# An antibody Fv at the surface of HesB

The target is the Fe-S cluster assembly protein HesB from Intrasporangium sp., possibly a single domain of it.

Target sequence: MLTLTEKAQAAVQGLTKDVEQPSAGLRIASEQDQLAVSVVTQPQPSDVVVDAGDARVYIAQDTAAVLDDQILDAAQTPEGVGFTLRTTV

Starting Fv: VH: QVQLVQSGSELKKPGASVRISCKASGYTLTDYGMNWVRQAPGQGLEWMGWINTSILLITYAQAFTGRFVFSLDTSVNTAYLQINSLEAGDTAVYYCARGLTPNSPEPDYWGQGTLVTVSS VL: QSALTQPPSASGSPGQSVTISCTGTSSDVKGFKSFSWYQQHPGSAPKLIIYETSKRPSGVPDRFSGSKSGNTASLTVSGLQAEDEADYYCSSRLNPIRAVFGGGTKLTVL

The two are predicted to dock like this:
Amino acid sequence: MLTLTEKAQAAVQGLTKDVEQPSAGLRIASEQDQLAVSVVTQPQPSDVVVDAGDARVYIAQDTAAVLDDQILDAAQTPEGVGFTLRTTV
Amino acid sequence: QVQLVQSGSELKKPGASVRISCKASGYTLTDYGMNWVRQAPGQGLEWMGWINTSILLITYAQAFTGRFVFSLDTSVNTAYLQINSLEAGDTAVYYCARGLTPNSPEPDYWGQGTLVTVSS
Amino acid sequence: QSALTQPPSASGSPGQSVTISCTGTSSDVKGFKSFSWYQQHPGSAPKLIIYETSKRPSGVPDRFSGSKSGNTASLTVSGLQAEDEADYYCSSRLNPIRAVFGGGTKLTVL
């Protein structure tokens, strides 16, 4: 299961805070073998729900295995919020 | 014309840090992904990871989770690799390489390489 | 060890053809759909010679060709010339977030 650092949880909350729907979250999916990240108002029916504290993170079912051993981290950059993926130890 | 120009070679002691720059010209850095690739002396190419510049997502290969940090400075169209707590095994040529498409890591244009030598 | 296996060496005489293989090491891998090939001469950066399994960038001679069958890619160099003596690397995706290089093949022109 994807895990989030505290910085990543805060970053996701920041990205979703102005969306009115209570199920709004960050969705991670694969399209044509490319990773896509978006803010959504609700999960898709088969999405995996990540344990992200108070943040809401959804992974498309066909993408979940790719992220199973990954840590999502975040930092502010001059270009905006940046995310990183690294393998768990 | 697309060109990636890297900073010059470095000679470092174990425990030091190094920062390699990769200045892009002929295109906007954020329009394509950027890879980092290591080649130890006499060895093959080793993919270190990449930056998906369209969504600001950095992915590190498993062997490079820790002491290696990728970053961008879009104001000078430059990518960076920082290596912390250098070890003798970090002696290698380091390449930056542009991704073939905005969301694809497959390299198309390569920098000239930066030799980092770690020696006591 | 790389998830892409290449023979460590290959050789041929001028004018002949040589094929270099590149095989994914897992039978259940969902990656390895598209391959690229790189040529590296000593002291130089790698150069892209094949992308999307079979396409050549502008400036690459048509005597270089690529193909695949299943999770095995092939680079064929026909009409061998002395300048083709180099190291050749395949690359492919393991999954949507990770790529890998093969171990490389040293091509010698006899």
């Amino acid at each position: 299961m994807l895990t989030l650092t505290e910085k990543a949880q805060a970053a996701v909350q920041g990205l979703t805070k102005d969306v009115e729907q209570p199920s709004a979250g960050l969705r991670i999916a694969s399209e044509q073998d490319q990773l896509a990240v978006s803010v959504v108002t609700q999960p898709q029916p088969s999405d995996v729900v990540v344990d992200a504290g108070d943040a809401r993170v959804y992974i498309a079912q066909d993408t979940a295995a790719v992220l199973d051993d990954q840590i999502l981290d975040a930092a502010q950059t001059p270009e905006g919020v940046g995310f990183t993926l690294r393998t768990t130890v | 014309q697309v060109q990636l120009v890297q900073s010059g070679s470095e000679l470092k002691k174990p425990g030091a840090s190094v920062r390699i720059s990769c200045k892009a010209s002929g295109y906007t850095l954020t329009d394509y992904g950027m890879n980092w690739v290591r080649q130890a002396p006499g060895q093959g190419l080793e993919w270190m990871g990449w930056i998906n510049t369209s969504i600001l997502l950095i992915t590190y290969a498993q062997a490079f989770t820790g002491r290696f940090v990728f970053s961008l400075d879009t104001s000078v169209n430059t990518a960076y690799l920082q290596i912390n707590s250098l070890e003798a095994g970090d002696t290698a040529v380091y390449y930056c390489a542009r991704g073939l498409t905005p969301n694809s890591p497959e390299p198309d244009y390569w920098g000239q390489g930066t030799l980092v030598t770690v020696s006591s | 060890q790389s998830a892409l296996t290449q023979p460590p060496s290959a050789s041929g005489s001028p004018g002949q053809s040589v094929t270099i293989s590149c095989t994914g090491t897992s039978s259940d891998v969902k990656g390895f759909k598209s391959f690229s090939w790189y040529q590296q001469h000593p002291g130089s950066a790698p150069k892209l010679i094949i992308y999307e399994t079979s396409k050549r960038p502008s400036g690459v001679p048509d005597r270089f060709s690529g193909s695949k069958s299943g999770n095995t890619a092939s680079l064929t160099v026909s009409g061998l010339q002395a300048e083709d003596e180099a190291d050749y690397y395949c690359s492919s995706r393991l999954n949507p977030i990770r790529a890998v290089f093969g171990g490389g093949t040293k091509l010698t022109v006899l």

Binder residues carry H: for the heavy chain or L: for the light, numbered sequentially rather than by an antibody scheme. Unprefixed residues are the target's. All structures and outcomes here come from computation, not from an assay.

CDR-H2 and the adjoining framework lie along a target strand, forming backbone hydrogen bonds with Phe83 and Leu85. CDR-H3 reaches Gln34, while the light chain meets Asp33 and a patch around the helical Val66. Each step alters the best design so far, called the reference.

## The CDR-H2 strand and the CDR3 loops

Step 1 puts arginine in place of H:Asn103, asparagine in place of L:Lys33 and threonine in place of L:Arg98. The originals respectively hydrogen-bond to Gln34, form a salt bridge with Asp33, and hydrogen-bond to Gln70 and Thr87. The predicted verdict is detrimental. No reliable pose emerges; losing the salt bridge may matter, but the replacements cannot be separated.

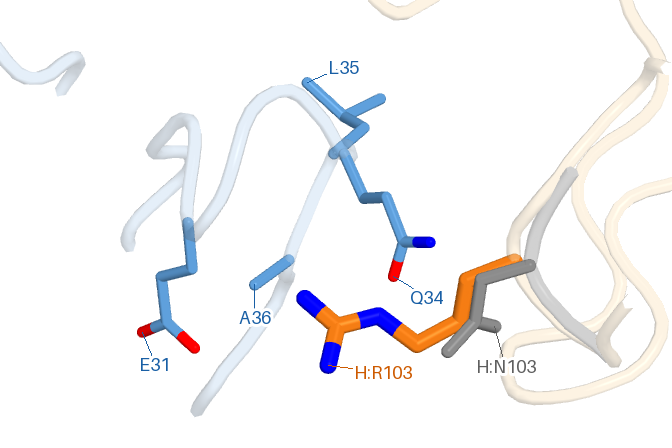
Arginine in place of H:Asn103 near Gln34 and Leu35, with the old side chain gray, the new one orange and the target blue. The close-ups each come from a single predicted structure, whose polar contacts are dashed; the text follows the consensus of the predictions, so the two can differ.

Step 2 tries isoleucine in place of H:Leu57, which rests against Phe83, Thr84 and Leu85. Predicted engagement of the target wanes, and the pose becomes uncertain. Isoleucine is equally large but branches nearer the backbone, so this site probably reads shape as well as hydrophobicity.

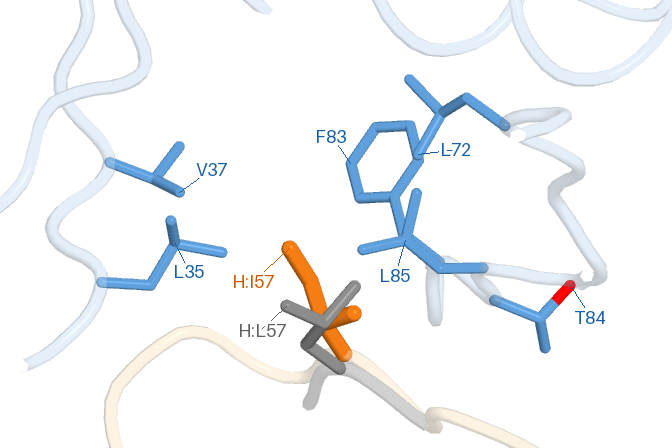
Isoleucine in place of H:Leu57, beside Phe83, Thr84 and Leu85.

Step 3 introduces valine in place of H:Ile55, which touches Val37, and tyrosine in place of L:Ile97, which nestles among Leu35, Val66, Gln70 and Leu85. Carrying both, the binder is impaired in predicted binding, with no dependable placement. Valine may underfill its site, or tyrosine may crowd its own.

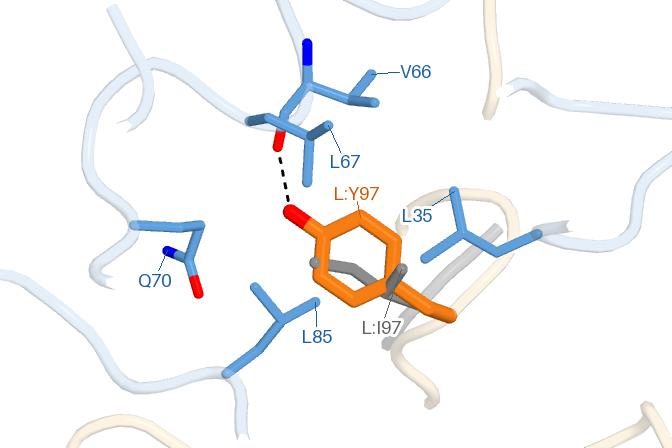
Tyrosine in place of L:Ile97, among Leu35, Val66, Gln70 and Leu85.

Step 4 pairs phenylalanine in place of H:Leu57, on the Phe83 strand, with threonine in place of L:Pro96, which touches Val66. The prediction flags this as probably looser than the reference. The pose is unresolved. A rigid ring may fit the leucine site poorly, though threonine could share the blame.

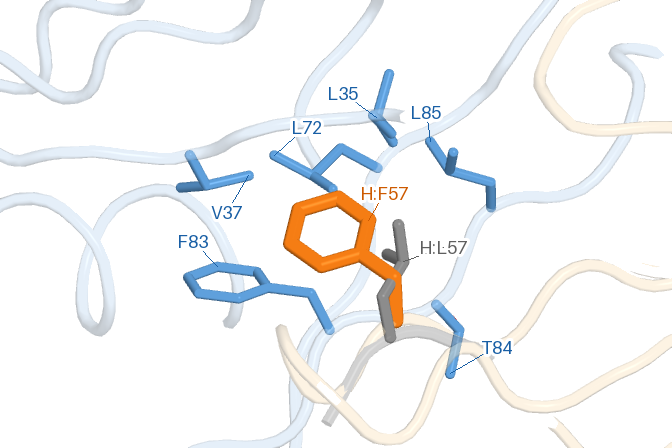
Phenylalanine in place of H:Leu57, near Val37, Phe83 and Leu85.

## The light chain around Asp33

Step 5 tests valine in place of L:Pro96, the neighbor of Val66. The computed verdict is beneficial, and this becomes the reference. Valine lies against Asp33 instead. Removing proline's ring may let the loop settle differently, although the contacts alone do not explain the gain.

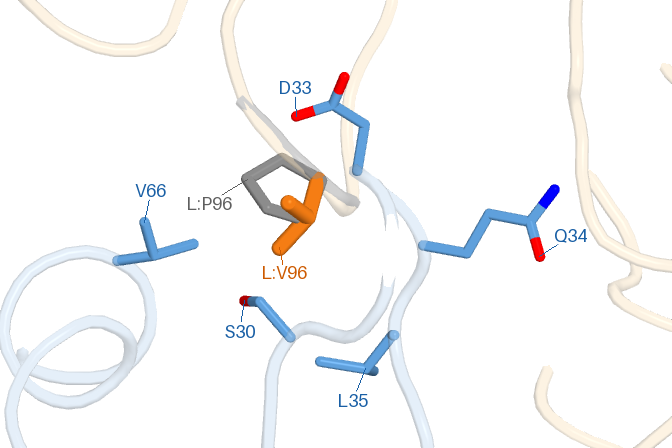
Valine in place of L:Pro96, with Asp33, Leu35 and Val66.

Step 6 brings arginine in place of L:Lys30, now salt-bridged to Asp62, and threonine in place of L:Arg98, the partner of Gln70 and Thr87. Modelled engagement intensifies, and both replacements are kept. L:Arg30 touches Ser30, forms salt bridges with Asp33 and Asp62, and hydrogen-bonds to the Asp62 backbone. L:Thr98 has no lasting contact, and H:Thr65 leaves Arg86. Arginine's broad charged group plausibly suits this acidic patch, but neither replacement is isolated.

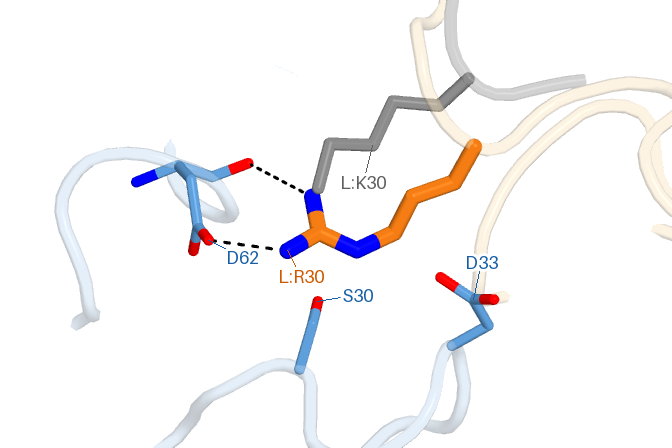
Arginine in place of L:Lys30, beside Ser30, Asp33 and Asp62.

Step 7 puts valine in place of both H:Leu57 and H:Ile58, which line the Phe83 strand. It adds methionine in place of L:Arg30, which spans Asp33 and Asp62, and isoleucine in place of L:Lys33, which touches Asp33. With these, the binder is greatly impaired in predicted binding and has no trustworthy pose. Removing positive charge beside the aspartates while shrinking H:Leu57 may compound the damage.

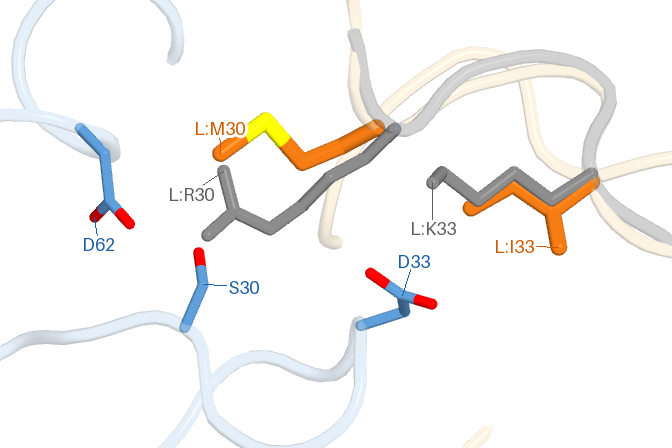
Methionine in place of L:Arg30 and isoleucine in place of L:Lys33, laid onto the reference pose near Asp33 and Asp62.

## CDR-H3 and its neighbors

Step 8 uses arginine in place of H:Asn103, which hydrogen-bonds to Gln34, and isoleucine in place of H:Ser104, which grazes it. Alanine in place of H:Ser54 and leucine in place of L:Ala99 alter positions without steady contact. The variant is predicted to be tighter and becomes the reference. H:Arg103 leans on Gln34 and hydrogen-bonds to the Leu35 backbone, H:Ile104 still only grazes Gln34, and the others make no lasting contact. Arginine's reach may help, but the credit cannot be assigned.

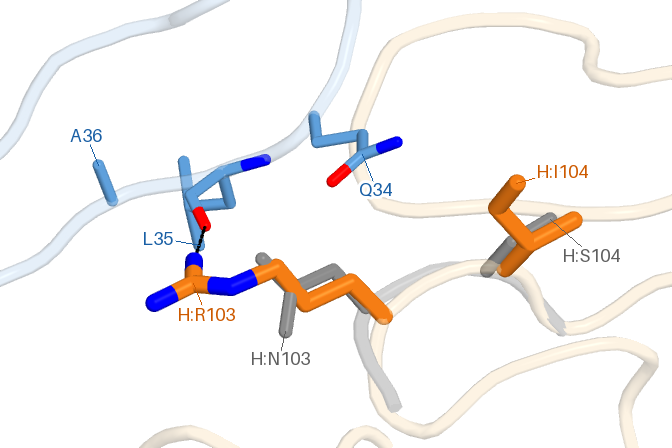
Arginine in place of H:Asn103 and isoleucine in place of H:Ser104, near Gln34 and Leu35.

Step 9 tries proline in place of L:Arg93, which hydrogen-bonds to the Asp33 backbone. The prediction judges it detrimental. Proline makes no steady contact, though H:Ile55 picks up Leu35. The lost bond probably matters, and proline may also distort the loop.

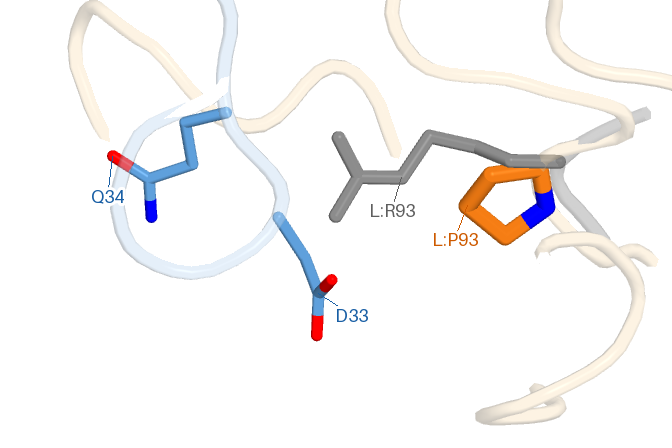
Proline in place of L:Arg93, near Asp33 and Gln34.

Step 10 combines histidine in place of H:Tyr32 with serine in place of H:Thr101; neither original holds the target. Predicted engagement persists essentially unchanged, so the reference stays. The new residues also lack steady contacts, which probably explains the indifference.

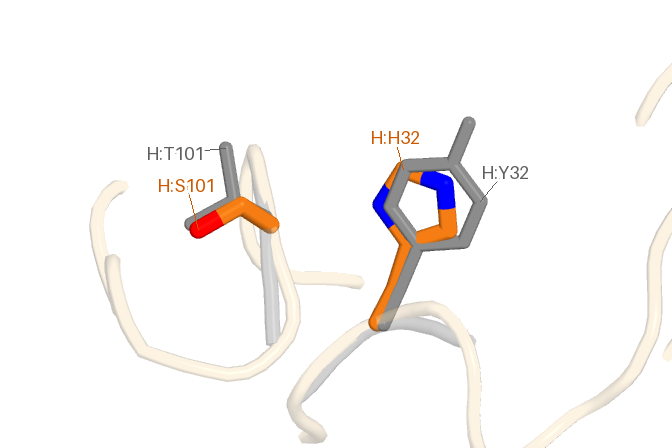
Histidine in place of H:Tyr32 and serine in place of H:Thr101, with no target residue close enough to draw.

Step 11 again has serine in place of H:Thr101, now with serine in place of H:Gly33 and isoleucine in place of H:Pro107, all without steady target contact. Carrying these, the binder improves in predicted binding and becomes the reference. None of the new residues engages the target, but L:Ile97 trades Leu67 for Leu85. Changing glycine and proline may reshape the loops indirectly; direct contacts offer no explanation.

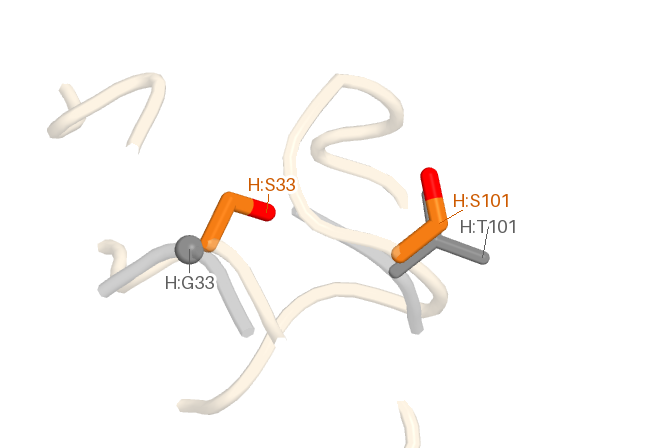
Serine in place of both H:Gly33 and H:Thr101, with no target residue close enough to draw.

## CDR-H2 and the light-chain loops

Step 12 places lysine in place of H:Leu56, which touches Glu79 and Gly80 and pairs with the Phe83 backbone. With it come tryptophan in place of H:Leu57, against Phe83, Thr84 and Leu85, and asparagine in place of L:Val96, against Asp33. The variant is flagged as probably far looser, and no credible pose is predicted. Tryptophan's bulk is a natural suspect given step 2, but the polar replacements may contribute.

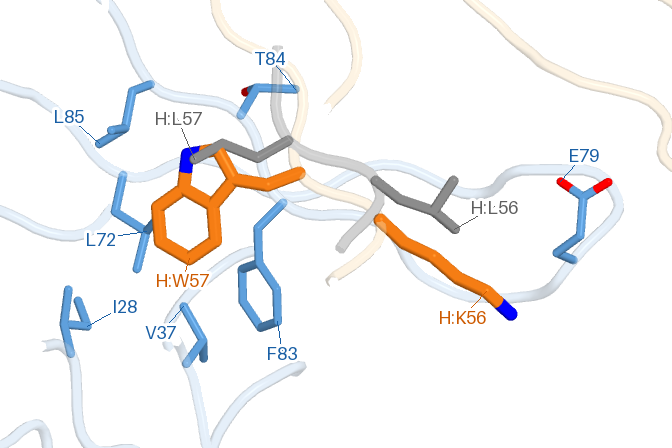
Tryptophan in place of H:Leu57 and lysine in place of H:Leu56, near Glu79, Phe83 and Leu85.

Step 13 tests valine in place of H:Ile58, which touches Thr84 and bonds backbone to backbone with Phe83 and Leu85. The computed verdict is inconsequential, and isoleucine stays. Valine keeps all these contacts, probably because the pairing runs through the main chain and both residues suit strands.

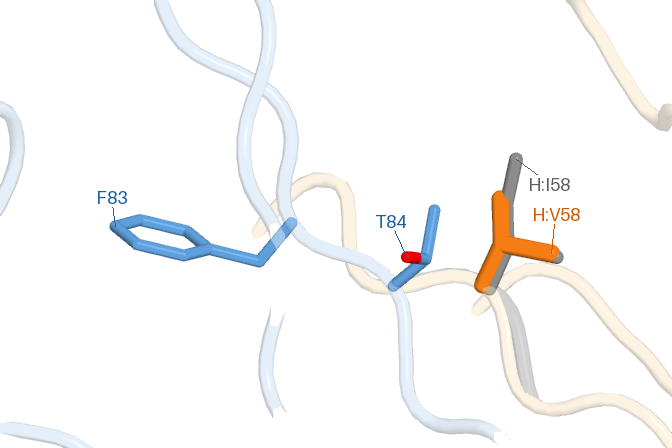
Valine in place of H:Ile58, beside Phe83 and Thr84.

Step 14 restores serine in place of H:Ile104, lysine in place of L:Arg30 and proline in place of L:Val96. The outgoing residues now meet Gln34, the Asp62 backbone and Asp33, respectively. Modelled engagement wanes. Serine hydrogen-bonds to Gln34, lysine makes no steady contact, and proline touches Asp33 and Val66, while L:Lys33 loses its salt bridge to Asp33. Step 5 makes proline a plausible cause.

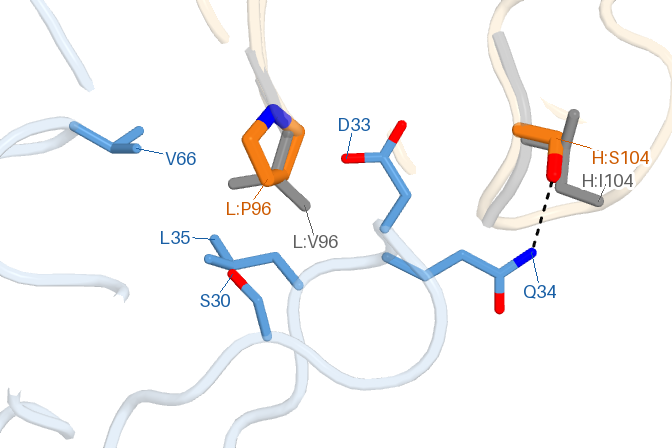
Proline in place of L:Val96 and serine in place of H:Ile104, around Asp33, Gln34 and Val66.

Step 15 isolates lysine in place of L:Arg30, whose contact is a hydrogen bond to the Asp62 backbone. Carrying it, the binder is about unchanged in predicted binding, and arginine stays. Lysine loses that bond, which therefore seems dispensable. This points to the other replacements in step 14 and cautions against crediting arginine for step 6.

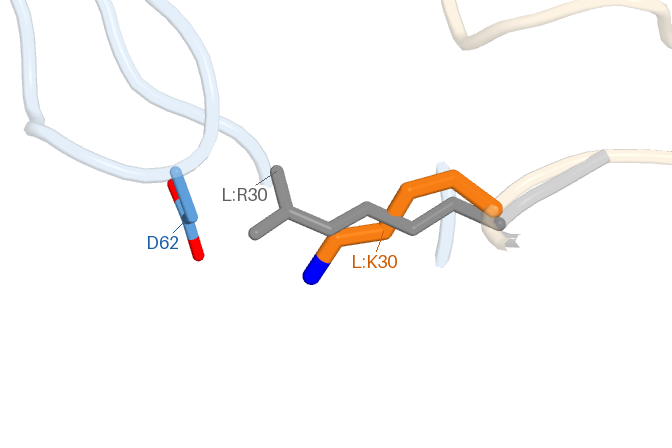
Lysine in place of L:Arg30, near Asp62.

Step 16 tries proline in place of L:Val29, which has no steady target contact. The prediction is probably indistinguishable from the reference, which stands. Proline makes no contact either, and the loop apparently accommodates it.

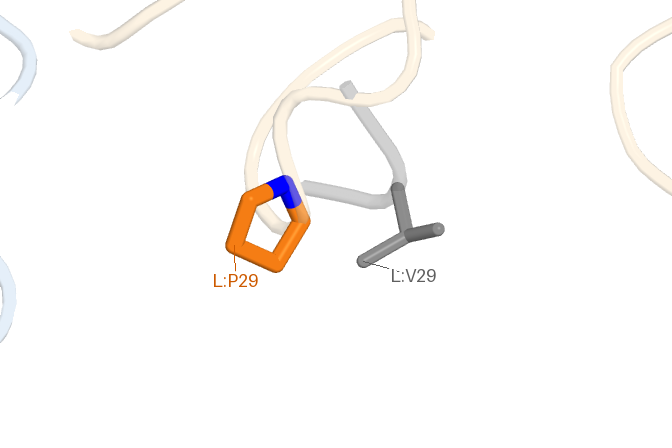
Proline in place of L:Val29, with no target residue close enough to draw.

## The whole interface

The best design comes from step 11 and retains the replacements from steps 5, 6 and 8. Its modelled interface is confident, and it is predicted to bind far better than the start.

Final Fv: VH: QVQLVQSGSELKKPGASVRISCKASGYTLTDYSMNWVRQAPGQGLEWMGWINTAILLITYAQAFTGRFVFSLDTSVNTAYLQINSLEAGDTAVYYCARGLSPRIPEIDYWGQGTLVTVSS VL: QSALTQPPSASGSPGQSVTISCTGTSSDVRGFKSFSWYQQHPGSAPKLIIYETSKRPSGVPDRFSGSKSGNTASLTVSGLQAEDEADYYCSSRLNVITLVFGGGTKLTVL

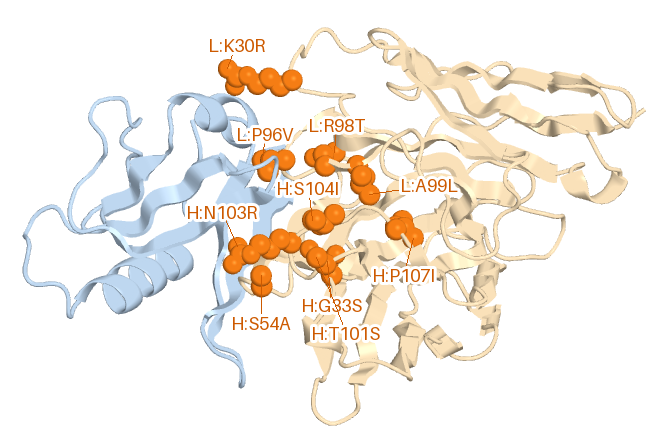
The final complex, with the target pale blue, the binder pale orange and side chains that differ from the start as orange spheres.

The predictions favor a binder that pairs with the Phe83 to Leu85 strand through H:Leu56, H:Ile58 and H:Tyr60. Leucine is preferred at H:57, while isoleucine or valine serves at H:58. Aliphatic side chains at H:55 and L:97 cover Val37 and the Leu35, Val66 and Leu85 patch, though neither position is tested alone.

Around Asp33, they favor arginine at L:93, valine over proline at L:96 and, less certainly, lysine at L:33. Either arginine or lysine suits L:30. H:Arg103 and H:Ile104 cover Gln34, with support only as part of a group.

The changes to avoid, on these predictions, are beta-branched or aromatic residues at H:57, proline at L:93 and, probably, the removal of positive charge facing Asp33.